# Editing a minibinder against a MOSC domain-containing protein

The target is a MOSC domain-containing protein from unclassified Candidatus Heimdallarchaeota.

Target sequence: MQGEIVRISIKNHNKYKETGFVGLPKIEVSEAEINFSGVADDYNHYRATRKNNSPDRAVLLMTTDMLKQLQSEGWPLKLGDLGENLSVKDIPYEFFEVGKKFNVGEVKLEITEKCNPCNNLSALQYVGDEKVMEFIKILKNRRGWYAKVLKEGLVKKNDRITHFE

Starting binder: QIIEKPPVTIAVNDDDDWLELHEALKAALGPDIVVKDVQHVEGDLYRATYKLNGKFYRVLVRIIKKQ

Co-folded model of the target and the binder:
């Protein structure tokens, strides 16, 4: 199973105070260093405040097919809106599961768990406090995948992502 | 300004299930709260920030597993 990295996203360094800083929205970069500790220059609020920046949650992945499905259900999502570091094309969302391993550019990743939706999504302008509980309900089991890093390195936009175990 | 509240204990099956966590917090703190953030402090102790009637509150929450 092989796909393509169509967007790489990290924290927006240039944002000043936003109401309730939760690391969204993220900015696109053409490449990123992926360390055992996480994506260089990134911030994930759940990791930082709930999981002590656990290396088991170093990288967050989302698929374009699930994003398109959510868009067809009326949510004006853009790539990166769910805080994913890697937006993946041509691999079905349902192909991912805990324990599967992937080559991505120079990097090797292992899927560790599903990402659970949480209140941080209220930071999305089209969600807010009023819609966040509804959005959390529809995102159950559809919010992306965390991975740990087996081999550090560089990932670039348009790199192949390939399942190998 | 943030108003400090006495600690509470809540029980959930999965503290990473926001819907369950949110309902348990409402049961302990009131049905009209808007939970803004929940951060881990240590062990089973968390810190929640919530809004109620235009005011912001902070509370220590011990989260235990349901039996």

Every structure and binding outcome here is a computed prediction, not a measurement.

## Trial 1: D16→Q, L19→M, L21→F, V38→A

What do these edits do to the starting binder?

Result: Predicted binding is much weaker, so the starting design remains the template, the running best on which edits are made. The variant cannot be placed reliably. In the template, binder loop residue D16 forms salt bridges with target R50 and K51, which neutral glutamine cannot do. That is a plausible cause, though no edit is tested alone.

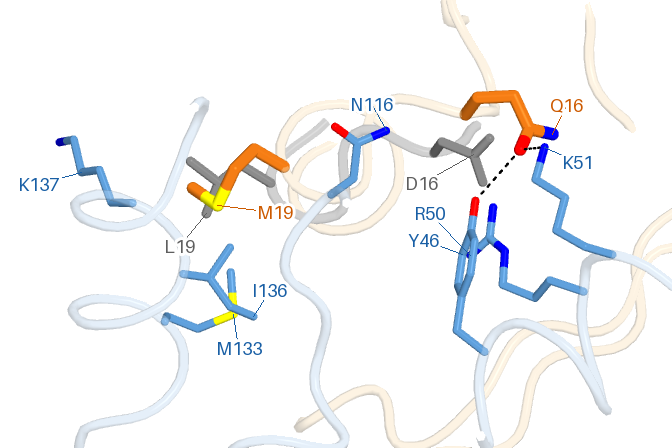
D16→Q and L19→M near target Y46, R50, K51, I136 and K137, with old side chains gray, new ones orange and target residues blue. Throughout, dashed lines are the polar contacts of just the one model drawn; the text follows the consensus of the predictions, so the two can differ.

## Trial 2: D16→G, K36→R, H40→Y

What follows from editing the loop and strand 2 together?

Result: The variant is expected to be a far weaker binder, with no dependable pose. Besides its salt bridges, binder D16 hydrogen-bonds to target Y46. Glycine offers no side chain for either role and may loosen the loop.

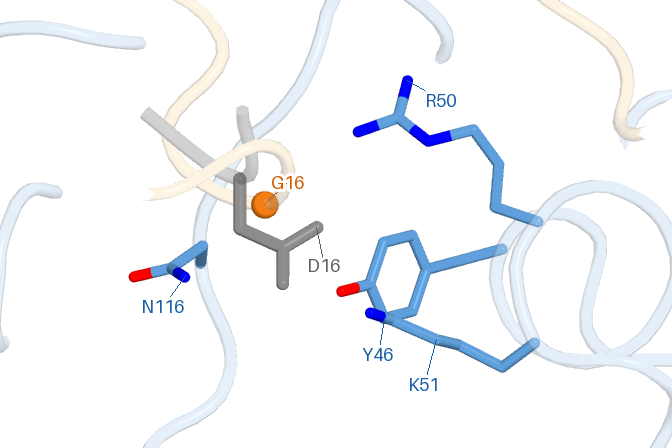
D16→G beside target Y46, R50, K51 and N116.

## Trial 3: L21→Y, V34→A, Q39→A, Y46→K

How does the binder respond to edits across helix 1 and strands 2 and 3?

Result: It is predicted to bind much worse, and its placement is uncertain. Binder V34, Q39 and Y46 originally rest against target D129, T49 and R50, respectively. The alanines offer less surface, and lysine could repel the arginine.

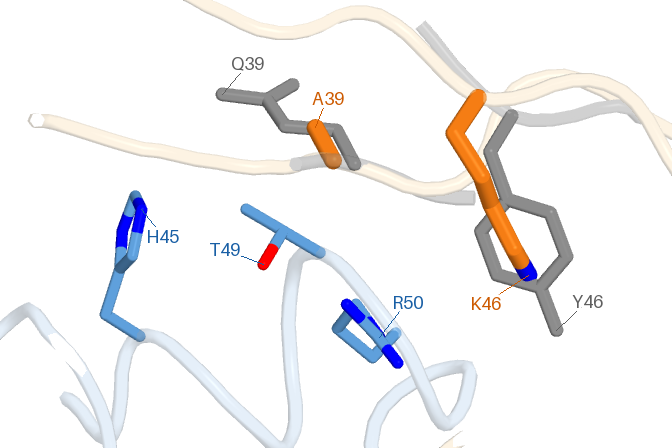
Q39→A and Y46→K near target H45, T49 and R50.

## Trial 4: D16→I, H22→M, D37→F, Q39→N

What happens when hydrophobic residues replace aspartates?

Result: The modelled interface deteriorates sharply, leaving no trustworthy arrangement. Binder D37, on strand 2, hydrogen-bonds to target H45 in the template. Neither phenylalanine there nor isoleucine at 16 can reproduce aspartate's polar bonds, which may explain the loss.

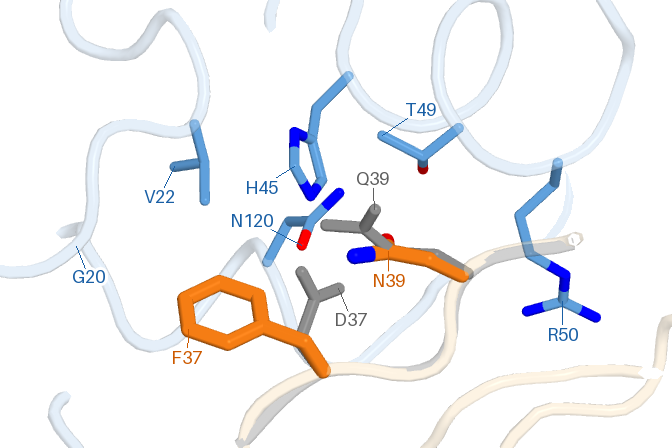
D37→F and Q39→N, overlaid on the template's pose, near target H45, T49 and R50.

## Trial 5: D16→P, W18→G, D37→L

How do proline, glycine and leucine fare here?

Result: The variant is predicted to bind far more weakly, with no clear docking position. Binder W18, in helix 1, lies against target C118, N119, M133 and I136. Glycine removes that packing and may destabilize the helix, while the polar side chains at 16 and 37 also disappear.

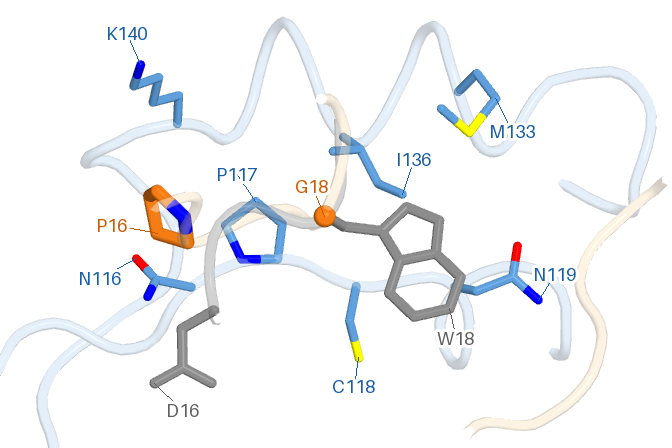
W18→G and D16→P, overlaid on the template's pose, near target N116, C118, N119, M133 and I136.

## Trial 6: D15→A, H22→M, Q39→E

What does moving a negative charge from the loop to strand 2 do?

Result: Predicted binding is essentially unchanged, and the template stays. Binder A15 loses the salt bridge to target R50 but keeps the backbone hydrogen bond, and binder V38 gains a backbone bond to that arginine. M22 and E39 still meet target M133 and T49. The charge at 15 thus looks dispensable, although the other changes could be compensating.

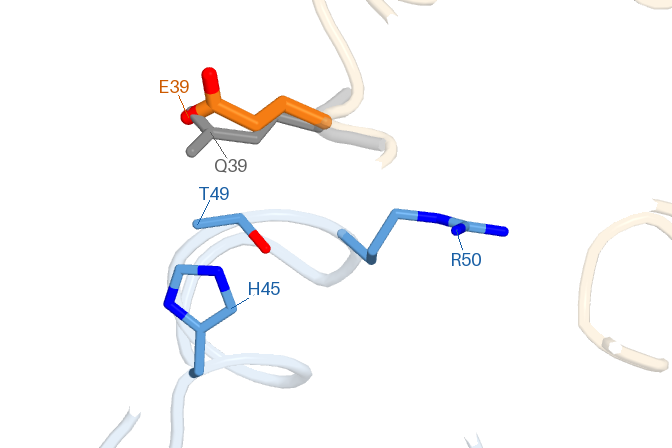
Q39→E beside target H45, T49 and R50.

## Trial 7: D15→S, D17→E, L19→K, L21→V

What comes of reworking the loop and nearby helix?

Result: A much weaker binder is expected, and no reliable pose emerges. Binder L19, in helix 1, sits against target I136 and K137. Lysine would bring positive charge beside a hydrophobic residue and another lysine, a likely mismatch.

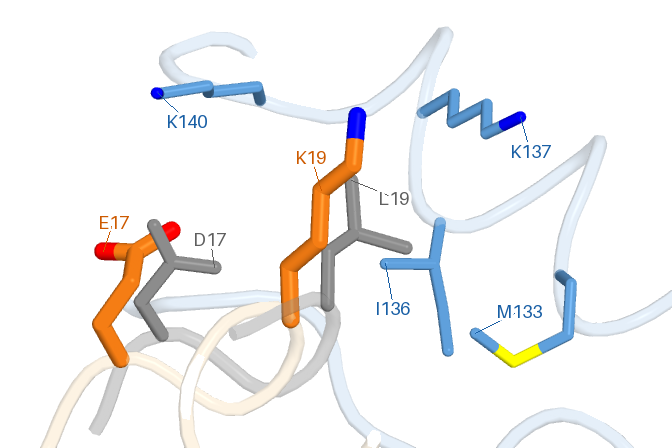
L19→K and D17→E, overlaid on the template's pose, near target I136, K137 and K140.

## Trial 8: D17→G, L19→I, V38→A

What about a leucine isomer alongside two smaller residues?

Result: Predicted binding is far weaker, with the pose unresolved. Binder D17 and V38 only graze the target, and isoleucine keeps position 19 hydrophobic, so contacts do not readily explain this. Altered side-chain shape or binder folding may matter.

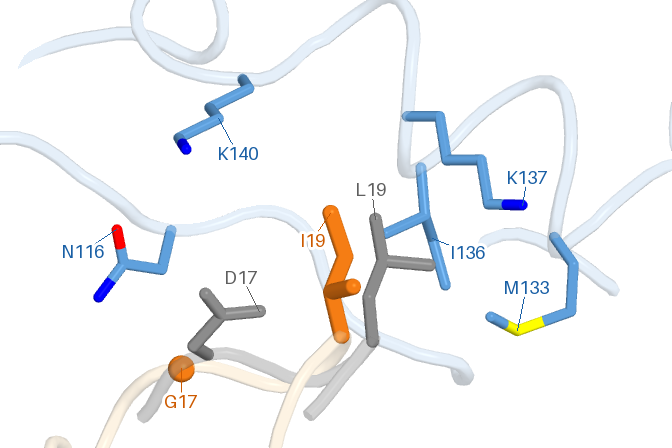
L19→I and D17→G near target I136, K137 and K140.

## Trial 9: D17→V, K36→R, Q39→M

How does arginine fare alongside two hydrophobic substitutions?

Result: The variant is predicted to bind much worse and lacks a convincing placement. Binder K36, on strand 2, forms a salt bridge with target D129. Arginine keeps the charge, so its different shape or the accompanying edits may be responsible.

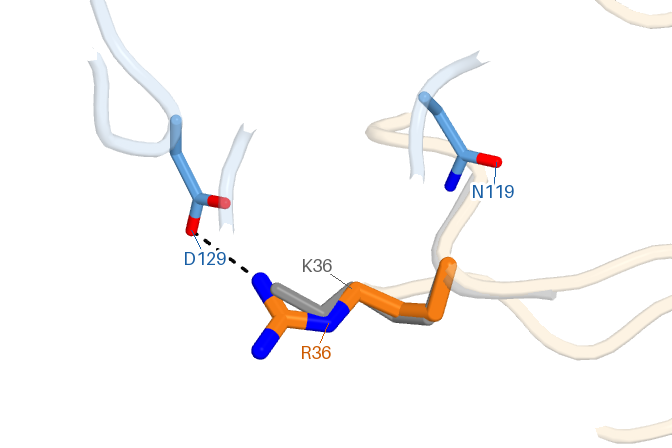
K36→R beside target N119 and D129.

## Trial 10: D16→E, K36→Q, D37→L, Q39→F

What does a longer loop acid do with a rewritten strand 2?

Result: The modelled interface deteriorates greatly, and the binder's position is uncertain. Glutamate preserves the charge at 16 but extends its reach. Meanwhile, Q36 cannot form the salt bridge to target D129, and L37 has no polar group for target H45, so glutamate cannot be singled out.

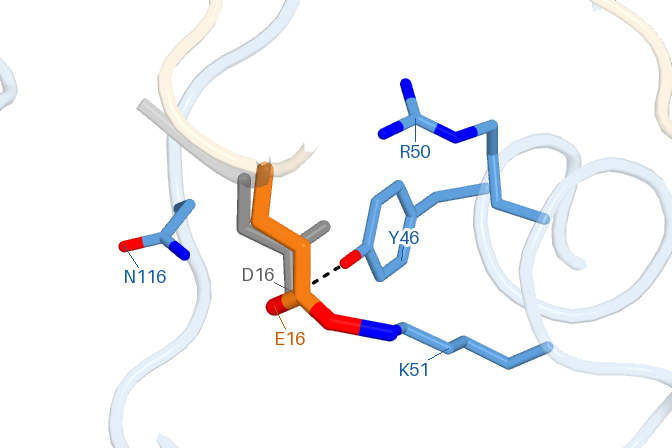
D16→E beside target Y46, R50, K51 and N116.

## Trial 11: D15→E, D17→W, D37→H

How does the binder take to larger residues in place of these aspartates?

Result: It is expected to bind far more weakly, without a credible pose. Histidine at 37 can hydrogen-bond, but its ring may fit poorly against target H45. Tryptophan could also disturb the loop beside binder D16.

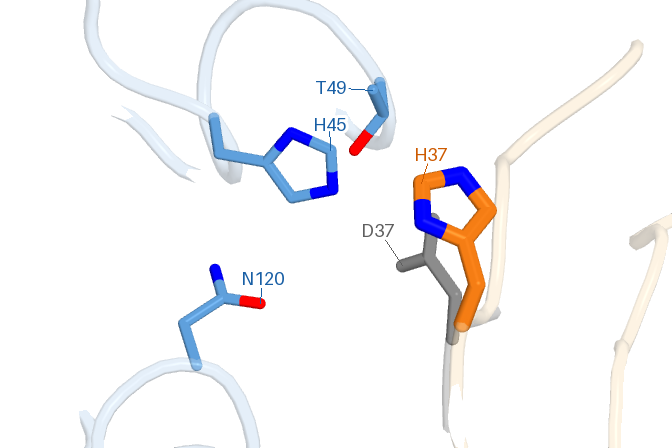
D37→H, overlaid on the template's pose, near target H45, T49 and N120.

## Trial 12: P7→Q, H22→N, H40→L

What happens when both histidines and a loop proline are replaced?

Result: The variant is predicted to bind more tightly and becomes the template. Binder N22 still touches target M133, and adds a hydrogen bond to target N119, a natural partner for its amide. L40 retains the backbone pairing with target T49 and the packing against R50. Q7 makes no lasting contact.

Elsewhere, binder V38 gains a backbone bond to target R50, and binder K51 a salt bridge to target D129. Binder D15 loses its salt bridge, W18 its contact with target M133, and K36 its backbone bond to target N119. The new polar bonds may outweigh these losses, but credit belongs to the edits as a group.

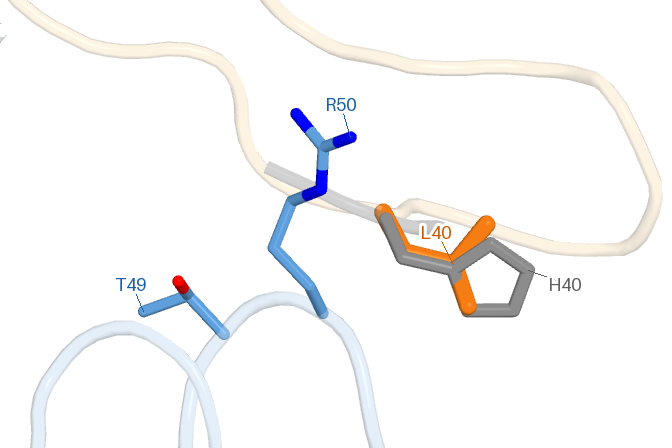
H40→L beside target T49 and R50.

## Trial 13: D15→M, K36→E, Q39→S, L40→Y

What does a set that includes a charge reversal do?

Result: Predicted binding is much weaker, and the pose cannot be trusted. Binder E36 would face target D129 with like charge, plausibly turning attraction into repulsion. Serine at 39 also offers target T49 less surface.

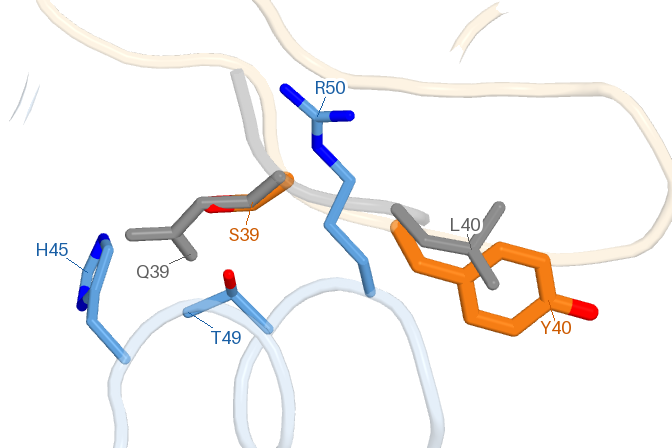
L40→Y and Q39→S near target H45, T49 and R50.

## Trial 14: D15→P, W18→V, K26→F, E42→K

What follows when helix 1 loses one aromatic residue and gains another?

Result: The modelled interface improves, and these edits all enter the template. Binder V18 keeps contact with target C118 and I136, trading N119 for P117. F26 reaches target M133, where lysine had no steady contact; an aromatic ring suits methionine. P15 preserves the backbone bond to target R50, while K42 has no stable target partner.

Binder K36 also gains a hydrogen bond to target S122, and V35 trades its backbone bond to target N119 for packing. Better distributed hydrophobic contact may explain the gain, though no edit is isolated.

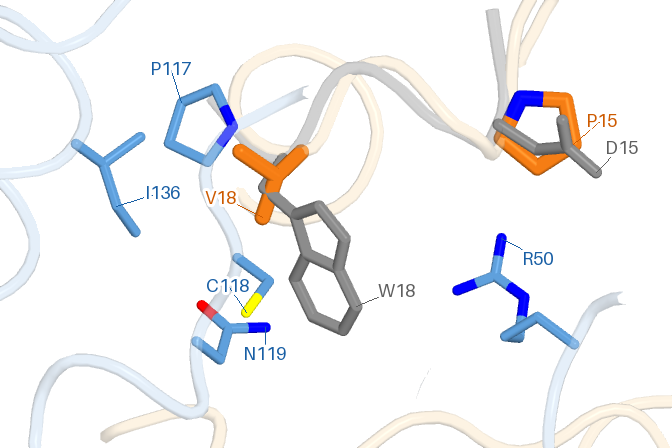
W18→V and D15→P near target R50, P117, C118, N119 and I136.

## Trial 15: D16→Q, F26→M, V34→K, V35→T

How do polar replacements on strand 2 combine with loop and helix edits?

Result: This is expected to be a much weaker binder, with no well-defined placement. Position 16 again loses the charge that suits target R50 and K51. Changing the valines may also disturb packing against target D129 and N119.

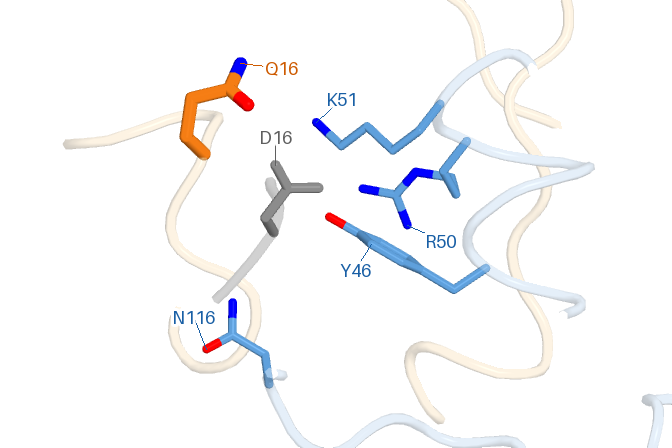
D16→Q, overlaid on the template's pose, beside target Y46, R50, K51 and N116.

## Trial 16: F26→M, K36→S, L40→F

What happens when phenylalanine leaves position 26 and appears at 40, alongside serine at 36?

Result: The variant is predicted to bind far worse. Binder M26 no longer holds contact with target M133. Short, neutral S36 loses the bonds to target S122 and D129, merely brushing N119 and N120. F40 keeps leucine's contacts, so the losses at 26 and 36 are the likelier causes.

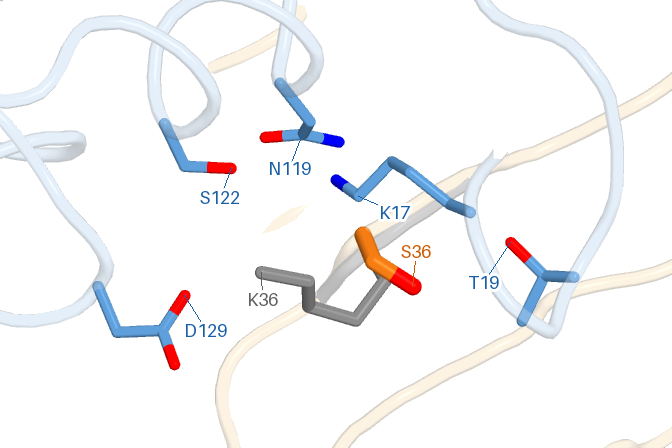
K36→S near target N119, S122 and D129.

## The overall best design

The trial 14 design carries P7→Q, D15→P, W18→V, H22→N, K26→F, H40→L and E42→K. It is predicted to bind much more tightly than the start, with a confidently modelled interface.

Final binder: QIIEKPQVTIAVNDPDDVLELNEALFAALGPDIVVKDVQLVKGDLYRATYKLNGKFYRVLVRIIKKQ

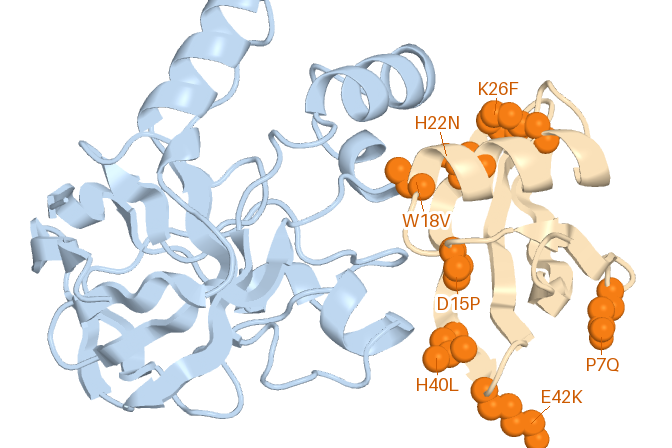
The final complex, with target pale blue, binder pale orange and side chains changed from the start as orange spheres.

## What this target wants

Because edits always come in groups, these preferences are inferences. The predictions favor polar anchors on the binder: D16 for target Y46, R50 and K51, K36 for target S122 and D129, and D37 for target H45. Every variant replacing any of them has much weaker predicted binding, even those using similar residues.

Along helix 1, they favor hydrophobic V18, L19 and F26 against target P117, C118, M133, I136 and K137, with N22 offering an amide to target N119. Binder positions 15, 38 and 40 supply backbone bonds to target R50 or T49, so 15 appears not to need an acid, and leucine suits 40. Binder V34, V35, Q39 and Y46 add packing, while binder K51 offers target D129 further positive charge.

The predictions argue against removing the anchors' charges, shortening 36, enlarging 37, or placing positive charge at binder positions 19 and 46.